User: How can a small helical binder grip a nucleotidase surface that mixes acidic side chains with aromatic and aliphatic ones?

Target: MNLYNPLKIALDIDDTILDFWKAYKEKFPNSVDPISVTKNVRKLRKDREFWEDLEVLERPNFEPHIYSTKRINSKQFTINCLRKHNLPIKPIYQMYYQHGNKADMIRGRCDVLVDDSLINVVKAINSGLPALIIDRPHNQTDEPLFRIYSLDIDEIIFAYKLELETLGWN

Starting minibinder: MTERERKKNFLKGLRKYLSDAQQQIKKQSAKFKKTKSKKLKKKIRYRLKMYKIMAKLVGEFVEELERELA

Folding the sequences together gives this model.
């Protein structure tokens, strides 16, 4: 990868680079409400094959500075899946509390969070961390978030600068 | 991929960004006219402010990149 990347990006994993939702729906086709997802993810906690066999949803054309995730499973499942797909191996900042703000773990380490979750992005922005939402069917909103449509470094750099200028952050 | 091809792909993405912001301005303007709640009107006014800034800034980049690729 020879693209210039001036940013320290904290990159989400599930439904950003790995297709959690496809694998989840195949296993639990009728349990798509948030409460059921939370319960069933807890049941999957030790299911090595489920997590390690996730397909790539979208391959970034950059290397993140870190991965930021709210997975409650073993980090080794994540590492093994990344290796299987020849994705960059980077430090994994794993938050075991679903209602937590990812900014609390990554502020000062990264310039920007890239995440598919509306809640994660909004919480990060509200606490002063630049955050971009990667466009997915489940995260459409009227709120003026800084949306990217691919895991492309040029698009991320643009959206990051747009966010700083629009919010008056600097 | 060539530098020109990367710029063309980037321009396509910028145009989509601009179009989405403009659609939100139209949508939120219509909601503002229909909404009675002062609290909701204040929220919509903030959304409009933000999308208008975004559309202006993205529109400027679109014009610049179109000139580069002309």
């Amino acid at each position: 990868m020879n693209l210039y990347n001036p940013l320290k990006i904290a990159l989400d994993i599930d439904d950003t680079i790995l297709d959690f939702w496809k694998a989840y729906k195949e296993k639990f086709p009728n349990s798509v409400d948030p409460i059921s997802v939370t319960k069933n993810v807890r049941k999957l906690r030790k299911d090595r094959e489920f997590w390690e066999d996730l397909e790539v949803l979208e391959r970034p054309n950059f290397e993140p500075h870190i991965y930021s995730t709210k997975r409650i499973n073993s980090k080794q499942f994540t590492i093994n899946c990344l290796r299987k797909h020849n994705l960059p191996i980077k430090p994994i900042y794993q938050m075991y509390y679903q209602h937590g703000n990812k900014a609390d773990m990554i502020r000062g380490r990264c310039d920007v969070l890239v995440d598919d979750s509306l809640i994660n992005v909004v919480k990060a922005i509200n606490s002063g961390l630049p955050a971009l939402i990667i466009d997915r069917p489940h995260n459409q909103t009227d709120e003026p978030l800084f949306r990217i449509y691919s895991l492309d470094i040029d698009e991320i750099i643009f959206a990051y600068k747009l966010e700083l200028e629009t919010l008056g952050w600097n | 991929m060539t530098e020109r091809e990367r710029k063309k792909n980037f321009l396509k993405g910028l145009r989509k960004y601009l179009s989405d912001a403009q659609q939100q301005i139209k949508k939120q303007s219509a909601k503002f006219k229909k909404t009675k709640s002062k609290k909701l009107k204040k929220k919509i006014r903030y959304r409009l402010k933000m999308y208008k800034i975004m559309a202006k800034l993205v529109g400027e980049f679109v014009e610049e990149l179109e000139r580069e690729l002309a």

Advisor: It has to cover the greasy groups while leaving the charged ones access to water or a polar partner. The site includes the target's loop at D142 to P144, a strand at F146 and R147, the following Y149, and a helix bearing F158 and L162. All structures and outcomes here are computed, not measured. Each mutant is compared with the parent, the best design so far.

User: Binder Q24, in the first helix, hydrogen-bonds to target D142. Would swapping the parent for Q24Y improve our hit?

Advisor: No, it is a large predicted setback. The mutant has no reliable modelled pose, so its contacts can't be read. The ring may be too bulky beside this loop.

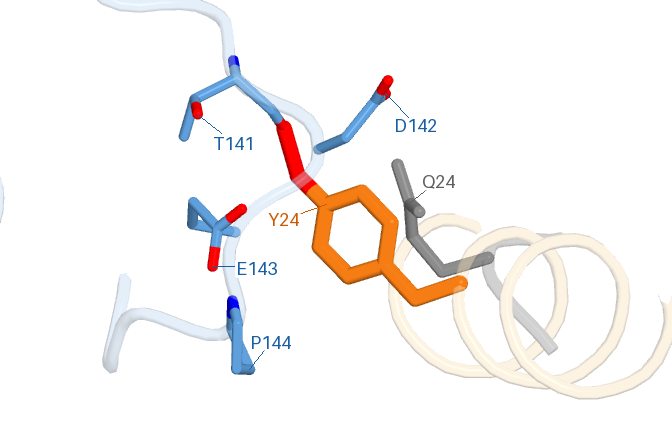
Q24Y near target D142 and E143, with the old side chain gray, the new one orange and target residues blue. Only one of the repeated predictions is pictured each time, with dashes for its possible hydrogen bonds; the discussion ignores those that don't recur across predictions.

User: In the second helix, binder M50 lies against target P144, T166 and L167. How does M50E compare with the parent?

Advisor: It is predicted to bind far worse. Glutamate keeps only P144, probably because a carboxylate is a poor cover for a largely nonpolar patch.

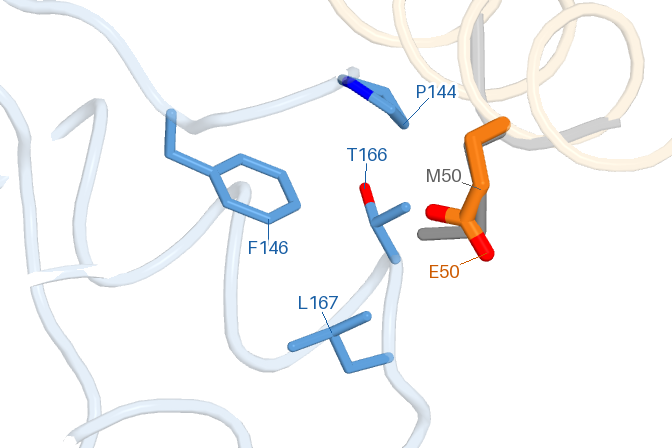
M50E with target P144, T166 and L167.

User: Binder Y17 hydrogen-bonds to the backbone of target R147 and touches L162. Up, down or flat for Y17N?

Advisor: Up, in the prediction, so Y17N joins the parent. Asparagine trades those contacts for target Y149. Binder R6 also gains target L3, and binder F10 gains E155. A smaller residue may let the first helix settle more closely.

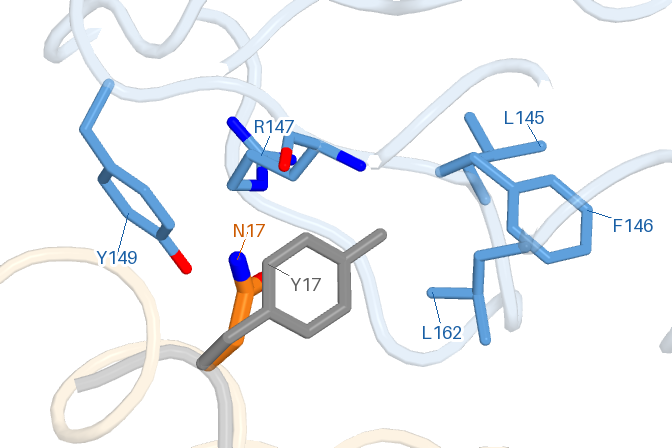
Y17N with target R147, Y149 and L162.

User: Binder N17 now rests against target Y149. Does N17V improve binding, or is it a liability?

Advisor: Neither; it is predicted to be neutral, and N17 stays. Valine also reaches Y149, suggesting that modest size matters more here than the amide.

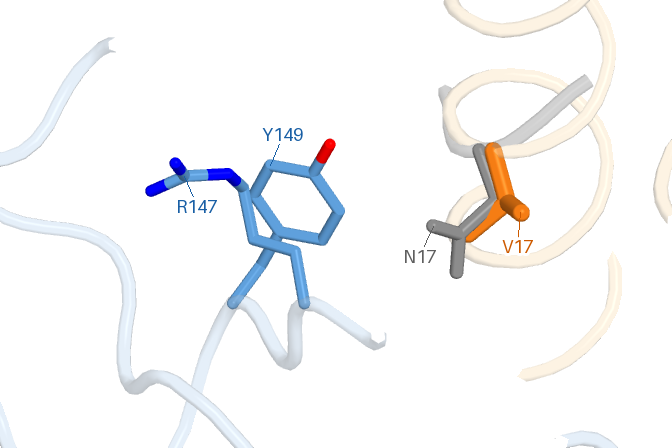
N17V with target R147 and Y149.

User: Binder F61, in the second helix, meets target F158. Would F61D be a step forward?

Advisor: No, the prediction is a setback. Aspartate still touches F158, but a small charged group is probably a poor substitute for an aromatic partner. Binder R6 also loses target L3.

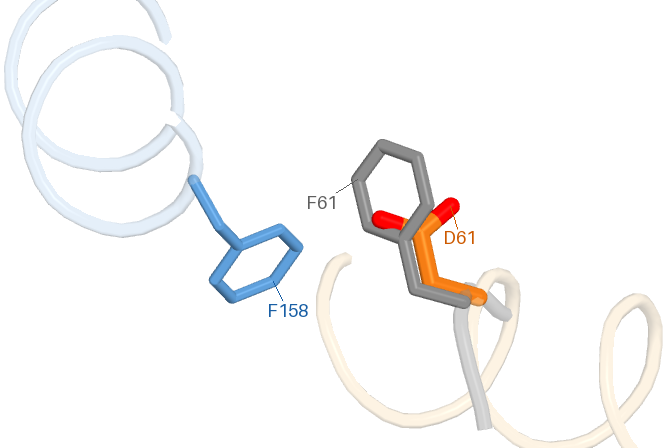
F61D beside target F158.

User: Binder F10 lies against target D154, E155 and F158. Following F10E, how does binding compare?

Advisor: It is predicted to be much weaker. Glutamate makes no lasting target contact, and binder R6, N17 and Y51 lose contacts too. The likely causes are repulsion from the target's acids and lost nonpolar cover.

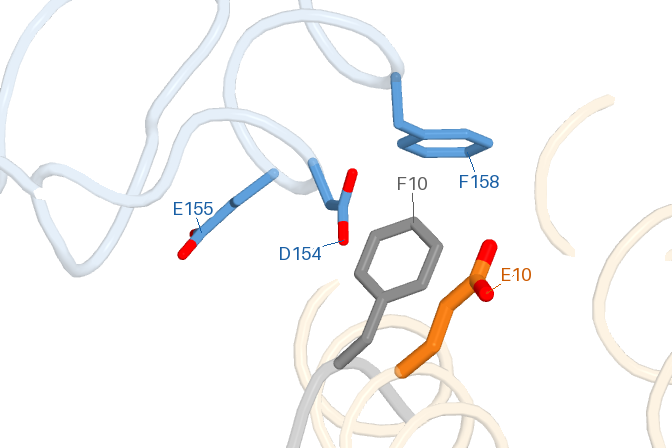
F10E with target D154, E155 and F158.

User: Binder L14 also touches target F158. Is L14G up, down or flat?

Advisor: Down, as modelled. Glycine loses hold of the target, while binder R6 and N17 slip from target L3 and Y149. Removing the side chain probably leaves a gap and makes the helix less stable.

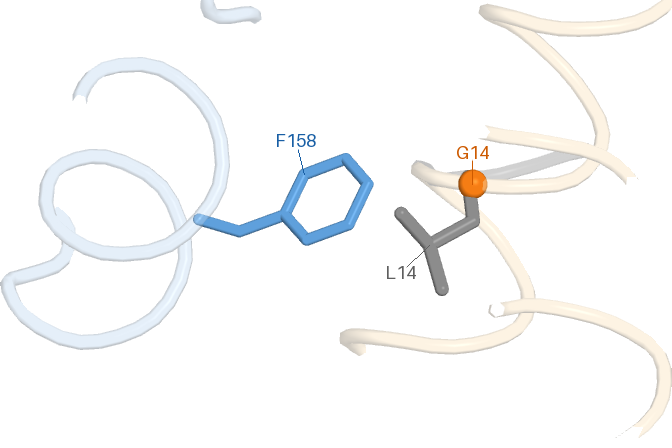
L14G beside target F158.

User: Binder M54, in the second helix, sits against target F146. Is M54Q an improvement or a liability?

Advisor: It improves predicted binding and is carried forward alongside Y17N. Glutamine keeps F146, while binder V58 loses target L162. These contacts don't explain the gain, though an amide of methionine's length may suit the exposed backbone nearby.

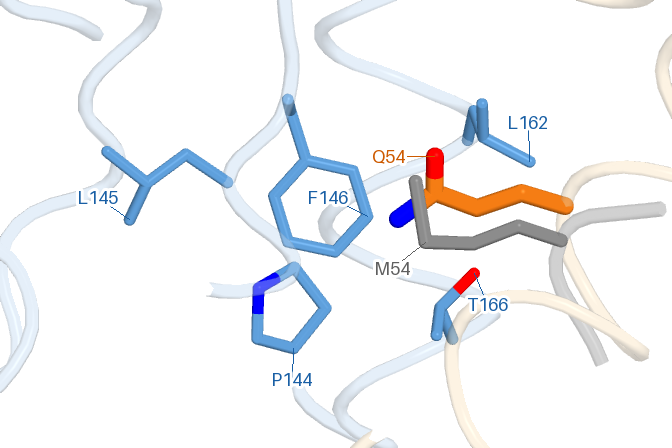
M54Q with target P144, F146 and L162.

User: Binder Y51 hydrogen-bonds to the backbone of target D142 and E143, and leans on D142 and P144. Would Y51N improve our hit?

Advisor: No, it is a predicted setback. Asparagine only grazes P144, and binder Q28 loses its hydrogen bond to D142. The shorter side chain apparently can't replace tyrosine's reach and broad face.

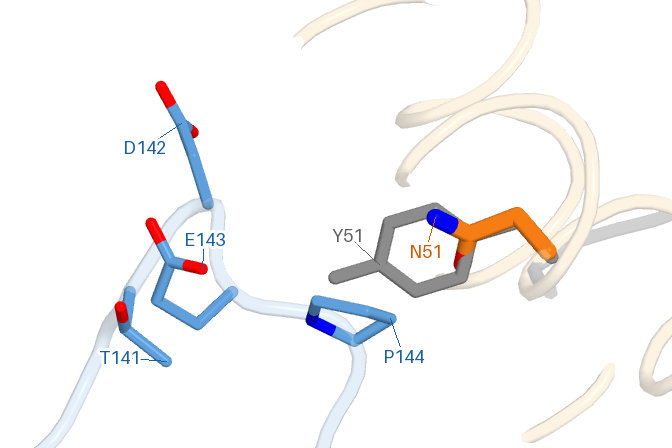
Y51N with target D142, E143 and P144.

User: Binder K27 forms a salt bridge with target D142. How does K27R compare with the parent?

Advisor: It is predicted to bind comparably, so K27 stays. Arginine keeps the bridge, and either positive group seems to serve.

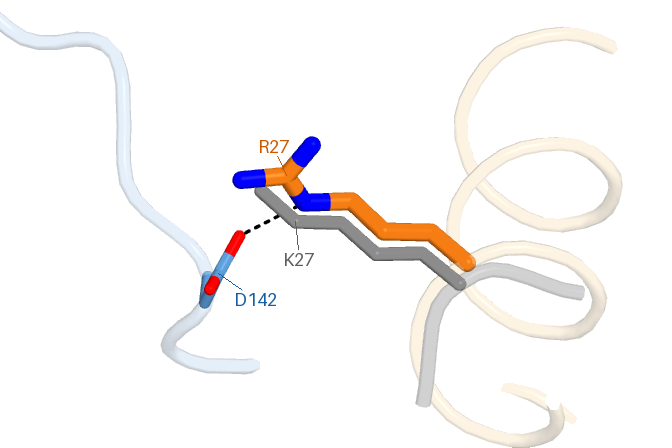
K27R beside target D142.

User: Binder K16, in the first helix, lies along target Y149. Up, down or flat for K16N?

Advisor: Flat, by prediction, and the parent is unchanged. Asparagine still touches Y149, so the positive charge appears dispensable.

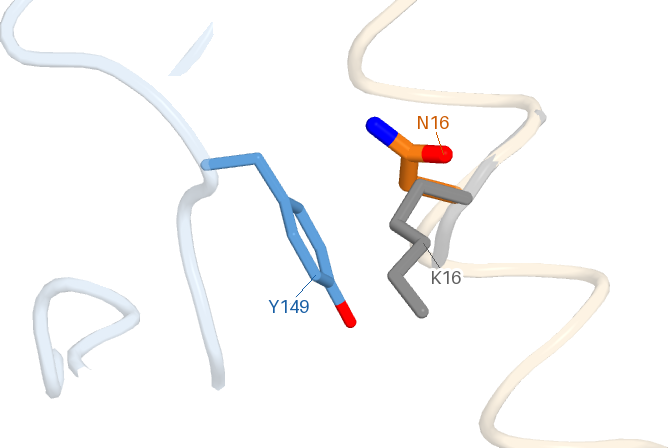
K16N beside target Y149.

User: And K16H, replacing that same lysine against target Y149: help or liability?

Advisor: It is a large predicted liability. Histidine still touches Y149, and binder Q54 even gains a hydrogen bond to the backbone of target P144. The contacts don't account for the drop.

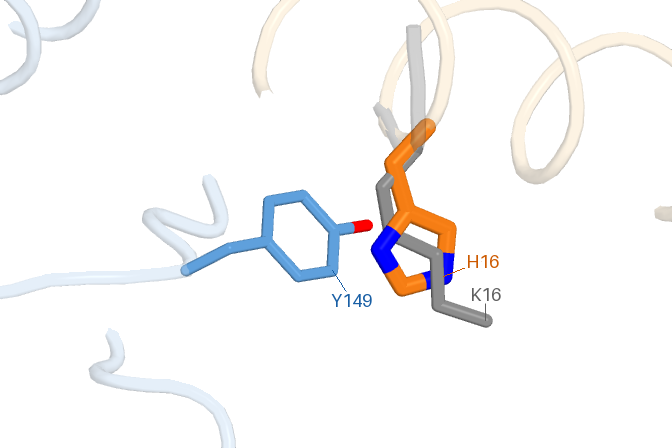
K16H beside target Y149.

User: Binder R6 touches target L3 and forms a salt bridge with D154. Would R6A be an upgrade?

Advisor: No, a setback is predicted. Alanine has no persistent contact with the target, presumably because it is too short to reach either partner.

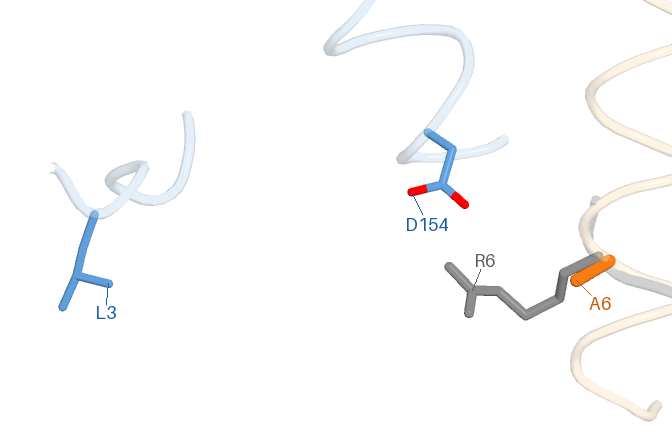
R6A with target L3 and D154.

User: Binder G13, in the first helix, only brushes target Y149 and E155. Following G13H, how does the binder compare?

Advisor: It is predicted to bind better, and G13H joins Y17N+M54Q in the parent. Histidine lies against both residues and hydrogen-bonds to E155, probably filling space that glycine leaves empty. Elsewhere, binder R6 gains a salt bridge to target D152 and binder Q54 bonds to the P144 backbone. Around target D142, binder Q24 adds contact while Q28 and R47 lose it.

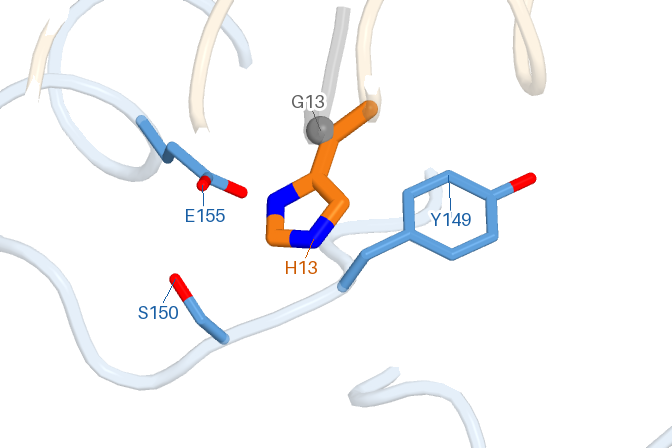
G13H with target Y149, S150 and E155.

User: Back to binder F10, against target D154, E155 and F158. Is F10L up, down or flat?

Advisor: Flat in the model, so F10 stays. Leucine keeps D154 and E155 but misses F158. Binder Q28 and R47 regain target D142, while R6 loses its bridge to D152. A nonpolar side chain seems sufficient here, even without a ring.

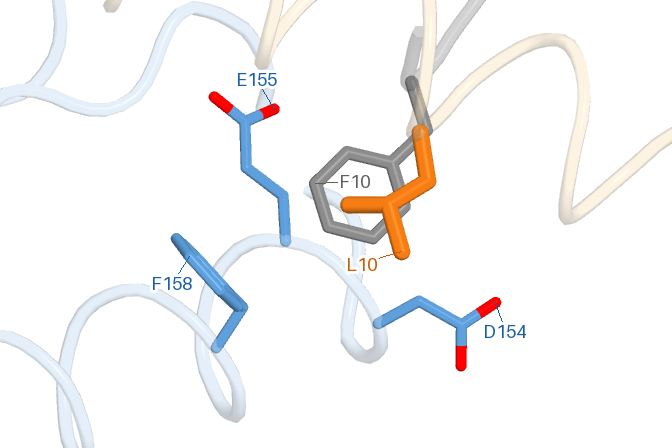
F10L with target D154, E155 and F158.

User: Does F10Y, adding a hydroxyl to the ring at that same patch, help or hurt?

Advisor: It hurts predicted binding. Tyrosine keeps target E155 and F158 but loses D154. Since leucine is tolerated and glutamate is not, the position may disfavor a polar tip.

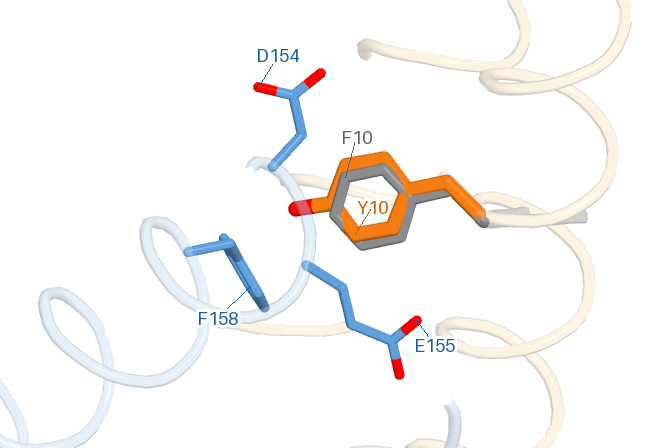
F10Y with target D154, E155 and F158.

User: Binder Q24 now both touches and hydrogen-bonds to target D142. Would Q24N improve our hit?

Advisor: No, it is a lateral change in the prediction, and Q24 stays. Asparagine hardly reaches D142, so the hydrogen bond looks expendable. That fits bulk being the trouble with tyrosine.

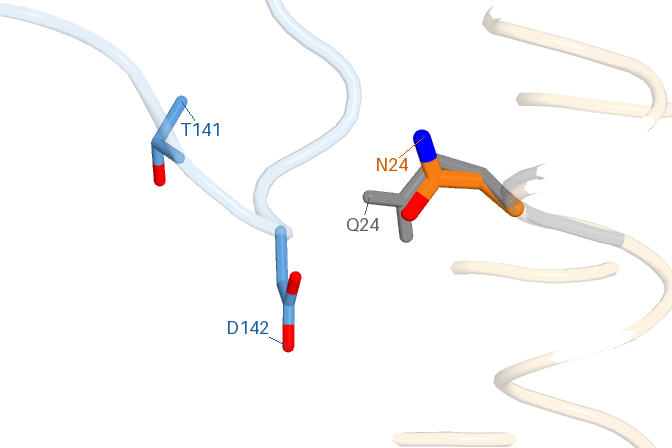
Q24N with target T141 and D142.

User: Binder R6 now touches target L3 and forms salt bridges with D152 and D154. How does R6Y compare with the parent?

Advisor: It is expected to bind comparably, so R6 stays. Tyrosine lies against target M1, L3, D152 and D154 and hydrogen-bonds to both aspartates, while binder F10 loses target F158. Given the alanine result, reach and hydrogen bonding seem to matter more than charge.

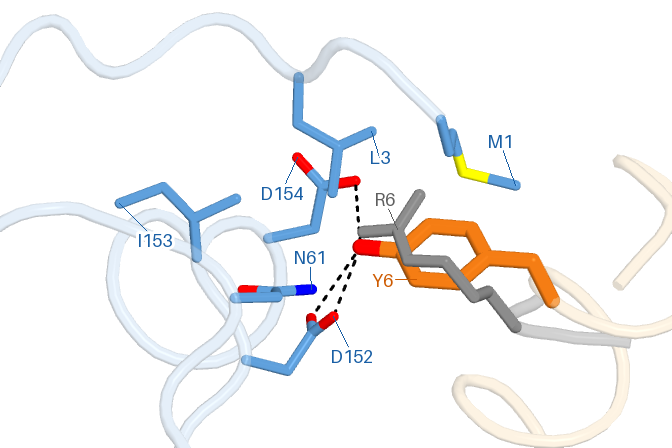
R6Y with target M1, L3, D152 and D154.

User: Which design comes out best overall?

Advisor: G13H+Y17N+M54Q, which has a confidently modelled interface and is predicted to bind far better than the starting design.

Final sequence: MTERERKKNFLKHLRKNLSDAQQQIKKQSAKFKKTKSKKLKKKIRYRLKMYKIQAKLVGEFVEELERELA

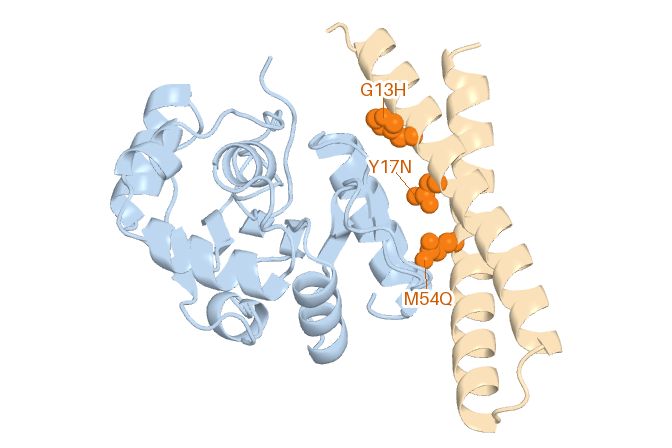
The final complex, with the target pale blue, the binder pale orange and the side chains that differ from the start as orange spheres.

User: What does this target want from a binder?

Advisor: The predictions favor nonpolar cover around target F158, supplied by binder L14, F61 and F10, with leucine also acceptable at position 10. They likewise favor binder M50 against target P144 and T166, and Y51 reaching the backbone of target D142 and E143.

Near target Y149, they favor histidine at binder position 13, where it can bond to target E155, and a compact asparagine or valine at 17. Glutamine is preferred to methionine at binder position 54, beside target F146 and the P144 backbone. The target's acids appear well served by a long hydrogen-bond donor at binder position 6, arginine or tyrosine, while lysine and arginine do equally well at 27.

On the binder, the predictions argue against acids at 10, 50 and 61, against shrinking R6, L14 or Y51 to alanine, glycine and asparagine respectively, and against tyrosine at 10 or 24 and histidine at 16.